# Side-chain changes in a minibinder against Longimicrobium shikimate kinase

A phenylalanine on a loop of Longimicrobium shikimate kinase lies against two helices of the starting design, a 66-residue minibinder. All structures and binding changes here come from computational prediction, not from experiment.

Target sequence: MSFQLVVLYGRPGVGKLTIGRHLAERTGFRLFHNHLAFDLALSLFKFGSPEFIELREEVWLSSLTRAASSGLSGVIFTFAPEITVPDVFIPTLQERINGAGGVVSFVELGCAPDELHRRLEQPDRAKYAKLKGIAKYQMAAAQGRFDRPIMPTPDHPVDTTHLSADESAESIAEFLARSAPA

Starting binder sequence: MTEEEKRKLEILRYVLHELADYLEDQGGRSDTPAYQALRQEISEFAQAKTGFSAEEIDEIFKAFGL

Computed backbone of the complex, before any changes:
């Protein structure tokens, strides 16, 4: 059976880690969340420095590539696309996993904004129209999307708004079973 | 919005999302030394890139539960 890498991604608040834990339980795949490399790189370099970014990327790529050649059945990689991740990261990851005989599945998690962000963005806008410039930035920041790196069309999009973490994981596990290489 | 304001907004989006994502990885526990150390580093990065004061960044973070 070929190695499967599941890239589970979405913005904060969508439940990536919780869904990832349930998915790991259902599939037996290992859970490798992106902040493991983040913490390692922070032990040596300041957040956002070139050295931090480079080491974080190296740890991501080398760890996942090694897992692909190890006899593990699969890994779940929780990931948040953001502006410091180079555009070449995702294509490079795909090339490395495919080169080791594995497959990569891109599972996009989406949801309605959480209740706190919803309250800050919402039609209390008369209130926010009177607020200081900081409140304007807070509102606009809640509305942004991450578009770096550019993610491929997801193999399996999941709207988590009305699903439990376990129900989301069930949907993903069913998708992975249908898509498992021979 | 001016180009400078757009740039500051992109930096704020980045730091808010990164810190929020890390807090989720900590099980939502904001009282851990690991979270607090990162929060401080991300605040300093945001201050340097945007010119907002530490207090302004703290207010922004708190508005998002961070």

That residue, the target's Phe47, meets binder helices 1 and 2. Helix 1 also runs past the target's Pro12, Lys16 and Tyr137, while helix 3 lies near its Ile134 and Gln138. Each variant alters the working design, the best binder so far, and is compared with it.

## 1. Positions 18, 56 and 64

Changing glutamate 18 to aspartate, glutamate 56 to serine and phenylalanine 64 to leucine leaves predicted affinity about the same. The shorter Asp18 loses the target's Phe38 and Phe47 but keeps a negative charge near its Glu82. Position 56 contributes little either way, and Leu64 gives up packing on the target's Gln138 and Ala142 as the binder shifts. The starting design stays.

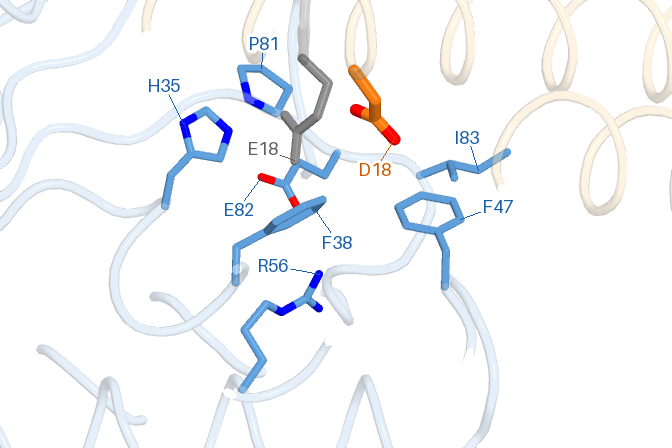
Glutamate 18 to aspartate near target Phe38, Phe47 and Glu82, with the old side chain gray, the new one orange and target residues blue. Dashes in these pictures mark polar contacts in a single prediction; the text follows the consensus of the predictions, so the two can differ.

## 2. Positions 21, 42 and 56

With aspartate 21 to asparagine, isoleucine 42 to phenylalanine and glutamate 56 to aspartate, the modelled interaction gets much weaker. No reliable placement emerges, so the new contacts are unknown. Asp21 had formed a salt bridge with the target's Lys16, and Ile42 had rested on its Phe47; lost charge or added bulk could be responsible.

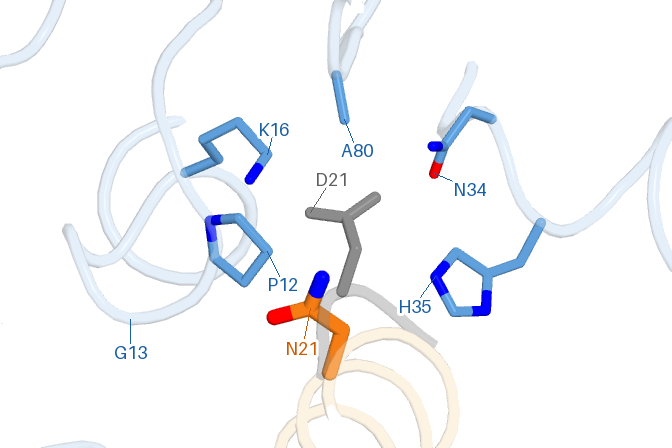
Aspartate 21 to asparagine near target Pro12, Lys16 and His35.

## 3. Positions 17 and 45

Histidine 17 to phenylalanine, together with phenylalanine 45 to tyrosine, is expected to give a stronger binder. Phe17 keeps the target's Pro12 and adds its Arg11, plausibly because a larger, less polar ring covers this loop better. Tyr45 retains packing on the target's Phe47 and Gly48. Both changes enter the working design.

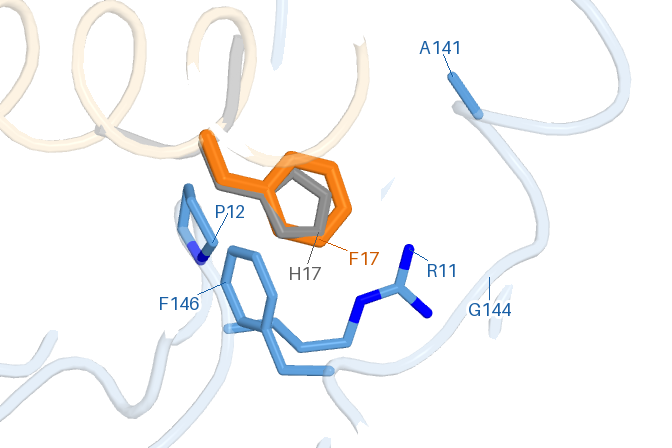
Histidine 17 to phenylalanine beside target Arg11 and Pro12.

## 4. Positions 14 and 64

Predicted affinity is lower after changing tyrosine 14 to glutamate and phenylalanine 64 to isoleucine. Tyr14 spans the target's Phe47, Glu82, Ile83 and Thr84, whereas Glu14 keeps only Ile83 and brings negative charge to an already acidic spot. Position 64 has little contact before or after, so the lost tyrosine is the likelier cause.

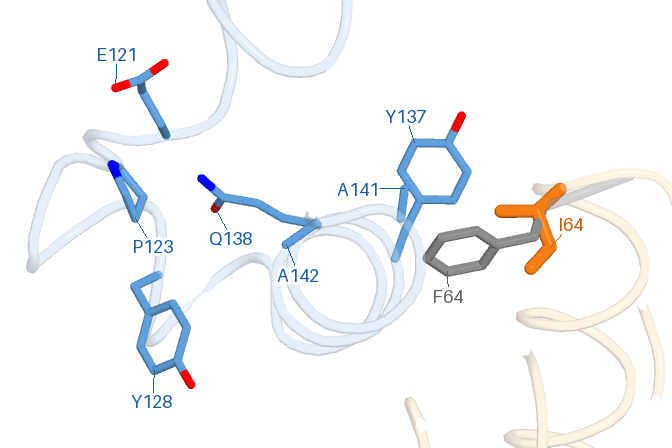
Phenylalanine 64 to isoleucine, with target Tyr128, Tyr137 and Gln138.

## 5. Positions 8 and 21

For lysine 8 to aspartate and aspartate 21 to asparagine, the predicted effect is negative. Neither residue at position 8 holds a lasting contact. Asn21 trades the salt bridge to the target's Lys16 for a hydrogen bond and loses its His35, suggesting that a neutral amide is a poor substitute for the charge.

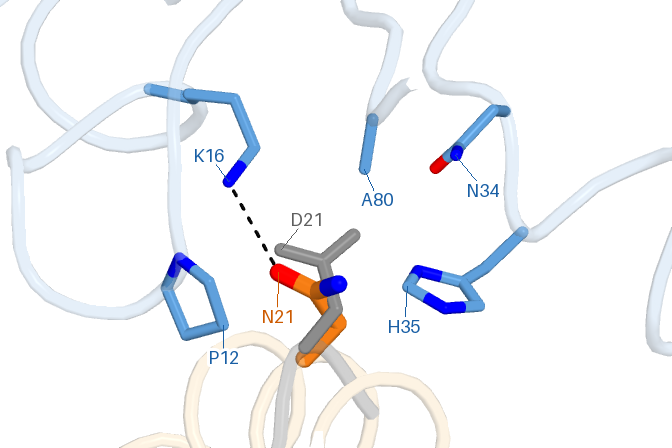
Aspartate 21 to asparagine beside target Lys16, Pro12 and His35.

## 6. Positions 13 and 18

When arginine 13 changes to glutamine and glutamate 18 to glutamine, the modelled interaction gets stronger. Arg13 only grazed the target; in the shifted binder, Gln13 lies against the target's Tyr137 and Phe146. Gln18 still reaches the target's Phe47 but carries no charge to repel its Glu82. Either change could help, and both are carried forward.

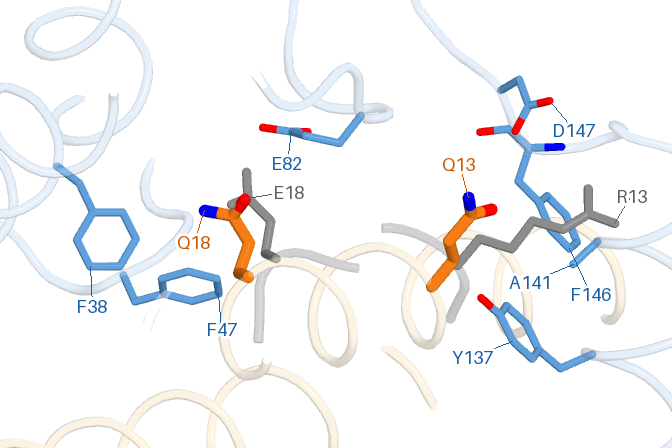
Arginine 13 to glutamine and glutamate 18 to glutamine, with target Phe47, Glu82, Tyr137 and Phe146.

## 7. Positions 21 and 63

The variant with aspartate 21 to asparagine and alanine 63 to aspartate is expected to be a much weaker binder. A hydrogen bond again replaces the salt bridge to the target's Lys16, and Asp63 merely brushes its Arg119. The binder moves, pulling Gln13 and Phe64 off the target's Tyr137, so the damage may extend beyond the changed sites.

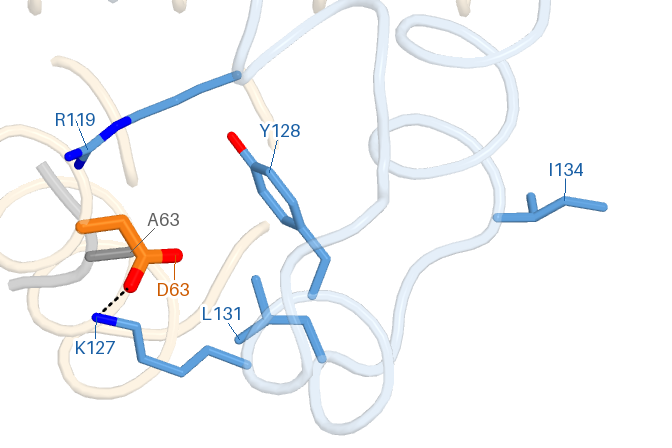
Alanine 63 to aspartate near target Arg119, Tyr128 and Ile134.

## 8. Positions 9 and 14

Leucine 9 to asparagine and tyrosine 14 to histidine together lower predicted affinity. Leu9 sits against the target's Lys136, Tyr137 and Phe146, and the polar Asn9 holds none of them. The smaller His14 keeps the target's Ile83 and Thr84 but loses Phe47 and Glu82. Both changes appear to sacrifice nonpolar contact.

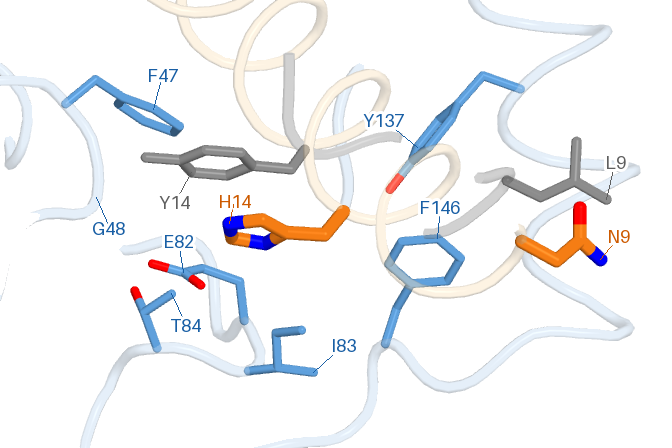
Leucine 9 to asparagine and tyrosine 14 to histidine, with target Phe47, Ile83, Tyr137 and Phe146.

## 9. Positions 5 and 20

The predicted effect of glutamate 5 to serine and alanine 20 to valine is strongly negative. Ser5 cannot maintain the salt bridge to the target's Lys136. Val20 still touches the target's Pro12, but the binder shifts and its Leu9 loses its packing. The missing charge, or a branched side chain crowding the proline, could explain this.

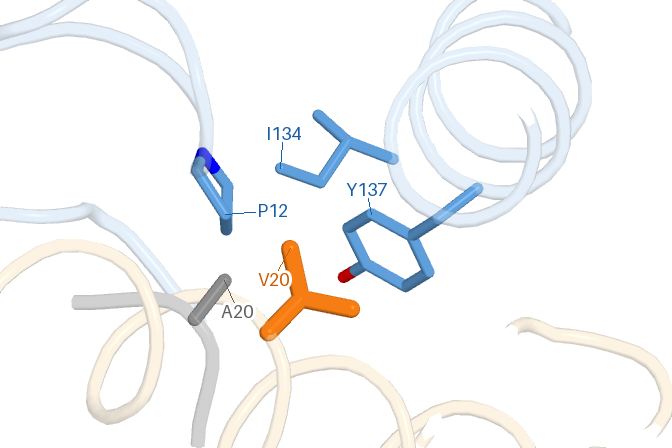
Alanine 20 to valine, with target Pro12, Ile134 and Tyr137.

## 10. Positions 13, 59 and 64

Predicted affinity is much lower with glutamine 13 to lysine, glutamate 59 to aspartate and phenylalanine 64 to glutamate. Lys13 keeps the target's Phe146 but exchanges Tyr137 for Ala141. Glu64 abandons the ring's packing on the target's Leu116 and Tyr137, while position 59 is peripheral in both forms. Charged side chains probably suit the surface around that tyrosine poorly.

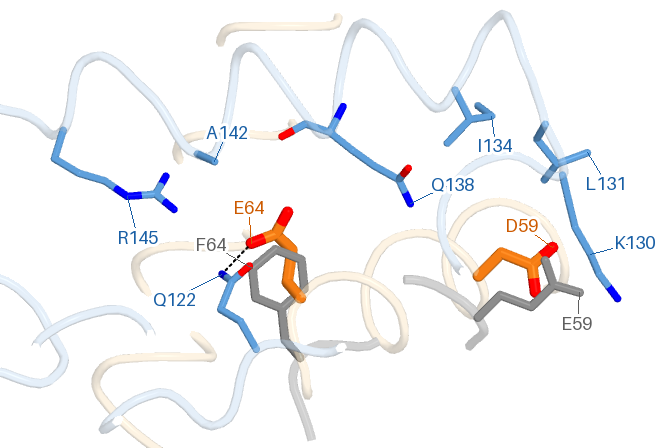
Phenylalanine 64 to glutamate and glutamate 59 to aspartate, with target Leu131, Ile134 and Gln138.

## 11. Positions 9 and 65

Changing leucine 9 to glutamate and glycine 65 to glutamate makes the modelled interaction weaker. Neither new side chain finds a stable partner. Despite the target's nearby Lys136, Glu9 forms no salt bridge, and the shifted binder loses the one from Glu5. Position 9 seems to need nonpolar surface more than complementary charge.

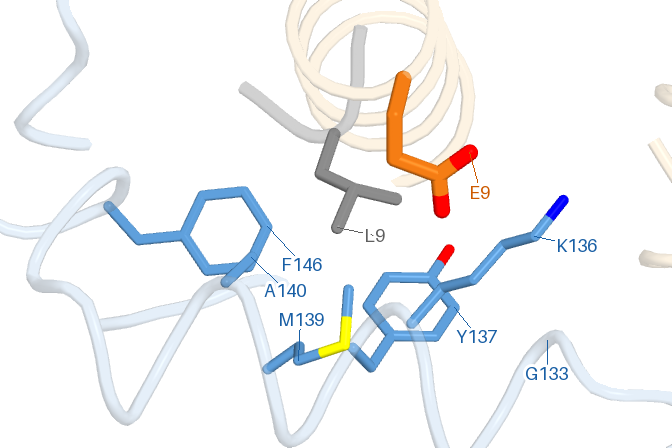
Leucine 9 to glutamate near target Lys136, Tyr137 and Phe146.

## 12. Positions 16 and 41

A weaker binder is expected from leucine 16 to tyrosine and glutamate 41 to aspartate. Asp41 preserves the hydrogen bond to the backbone of the target's Phe47 and gains a salt bridge to its Lys46. However, the bulkier Tyr16 leaves the target's Tyr137, as do binder Gln13 and Phe64 when the chain shifts. Those losses may outweigh the new charge pair.

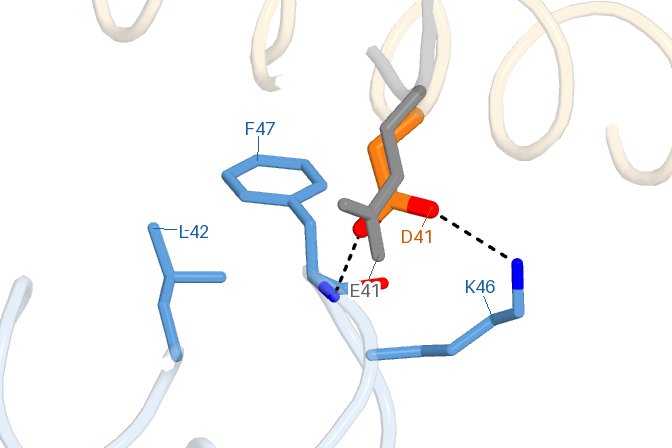
Glutamate 41 to aspartate beside target Lys46 and Phe47.

## 13. Positions 11 and 14

With isoleucine 11 to threonine and tyrosine 14 to tryptophan, predicted affinity is lower. Trp14 keeps the tyrosine's partners, adds the target's Gly48 and hydrogen-bonds to its Glu82, while Thr11 loses only a glancing contact. These local contacts do not explain the result, although binder Leu9 and Phe64 lose some packing elsewhere.

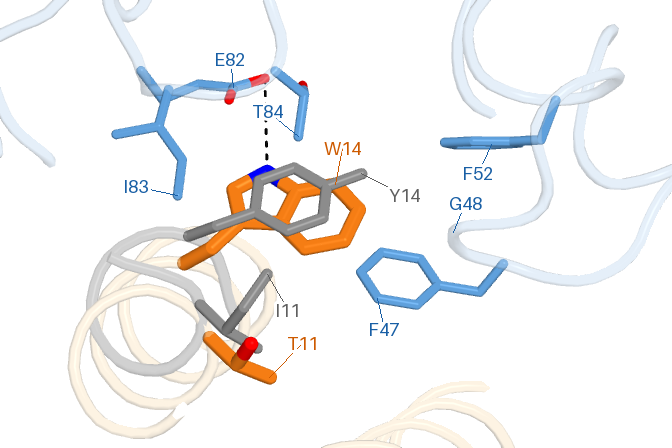
Tyrosine 14 to tryptophan and isoleucine 11 to threonine, with target Phe47, Glu82 and Ile83.

## 14. Positions 9, 59 and 62

For leucine 9 to tyrosine, glutamate 59 to aspartate and lysine 62 to glutamate, the predicted effect is positive. Tyr9 retains the target's Lys136, Tyr137 and Phe146 and adds a hydrogen bond to the backbone of its Gly133. Asp59 settles against the target's Leu131, and Glu62 just reaches its Pro123. A ring that both packs and hydrogen-bonds is an attractive explanation, though its effect is not isolated. All three changes join the working design.

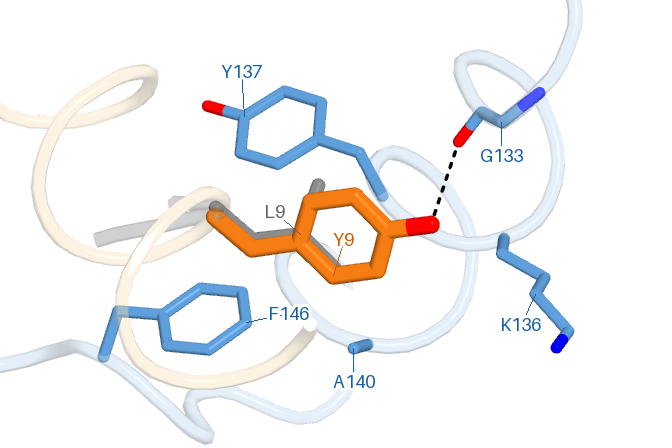
Leucine 9 to tyrosine among target Gly133, Lys136, Tyr137 and Phe146.

## 15. Positions 42 and 65

The modelled interaction gets much weaker with isoleucine 42 to tyrosine and glycine 65 to serine. As in variant 2, an aromatic residue at 42 coincides with an uncertain placement, hinting at limited room beside the target's Phe47. Gly65 only skims the target, but its flexibility may also matter.

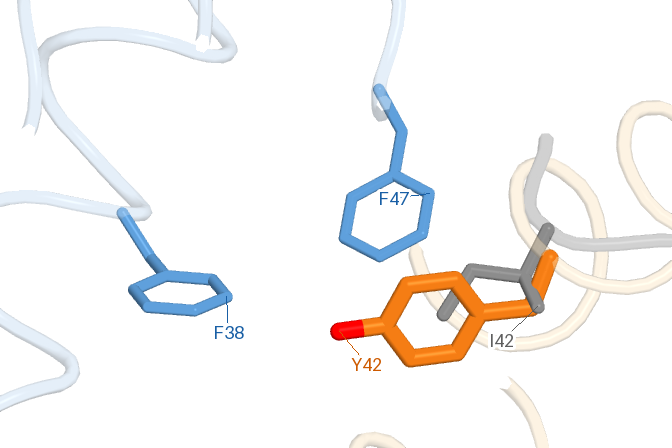
Isoleucine 42 to tyrosine near target Phe38 and Phe47.

## 16. Positions 36 and 48

Glutamine 36 to lysine and alanine 48 to glutamate leave predicted affinity essentially unchanged. Neither helix 2 position engages the target before or after, which probably explains the tolerance. The working design is retained.

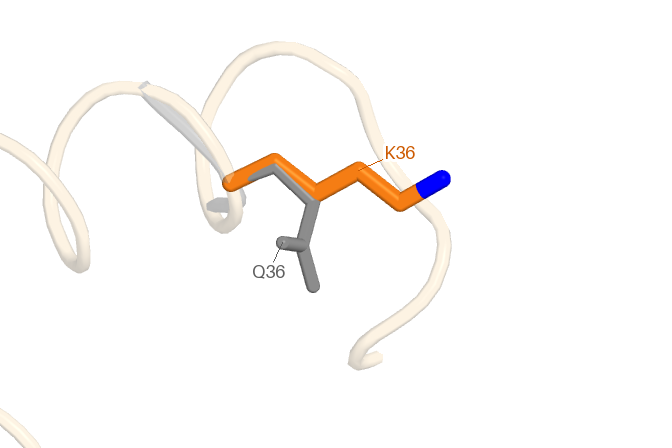
Glutamine 36 to lysine, with no target residue close enough to be drawn.

## What the predictions favor

The best design is variant 14, which includes the changes from variants 3 and 6. Its interface is modelled with confidence, and it is expected to bind much more strongly than the starting design.

Final binder sequence: MTEEEKRKYEILQYVLFQLADYLEDQGGRSDTPAYQALRQEISEYAQAKTGFSAEEIDDIFEAFGL

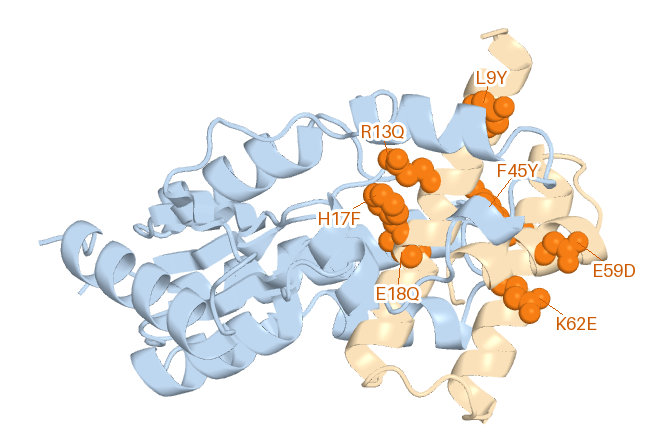
The final complex, with the target pale blue, the binder pale orange and side chains that differ from the start as orange spheres.

The predictions favor covering the target's aromatic residues. Around its Phe47, they favor binder Tyr14, neutral Gln18, compact Ile42 and Tyr45. Around its Tyr137 and Phe146, they favor Tyr9, Gln13, Leu16 and Phe64. Binder Phe17 and a small Ala20 suit the target's Pro12 loop, while acidic Asp21 and Glu5 pair with its Lys16 and Lys136.

Because changes come in groups, individual preferences remain inferences. The predictions argue against removing either salt bridge, placing asparagine or glutamate at 9, charging 64, putting rings at 16 or 42, and replacing Tyr14 or Gly65.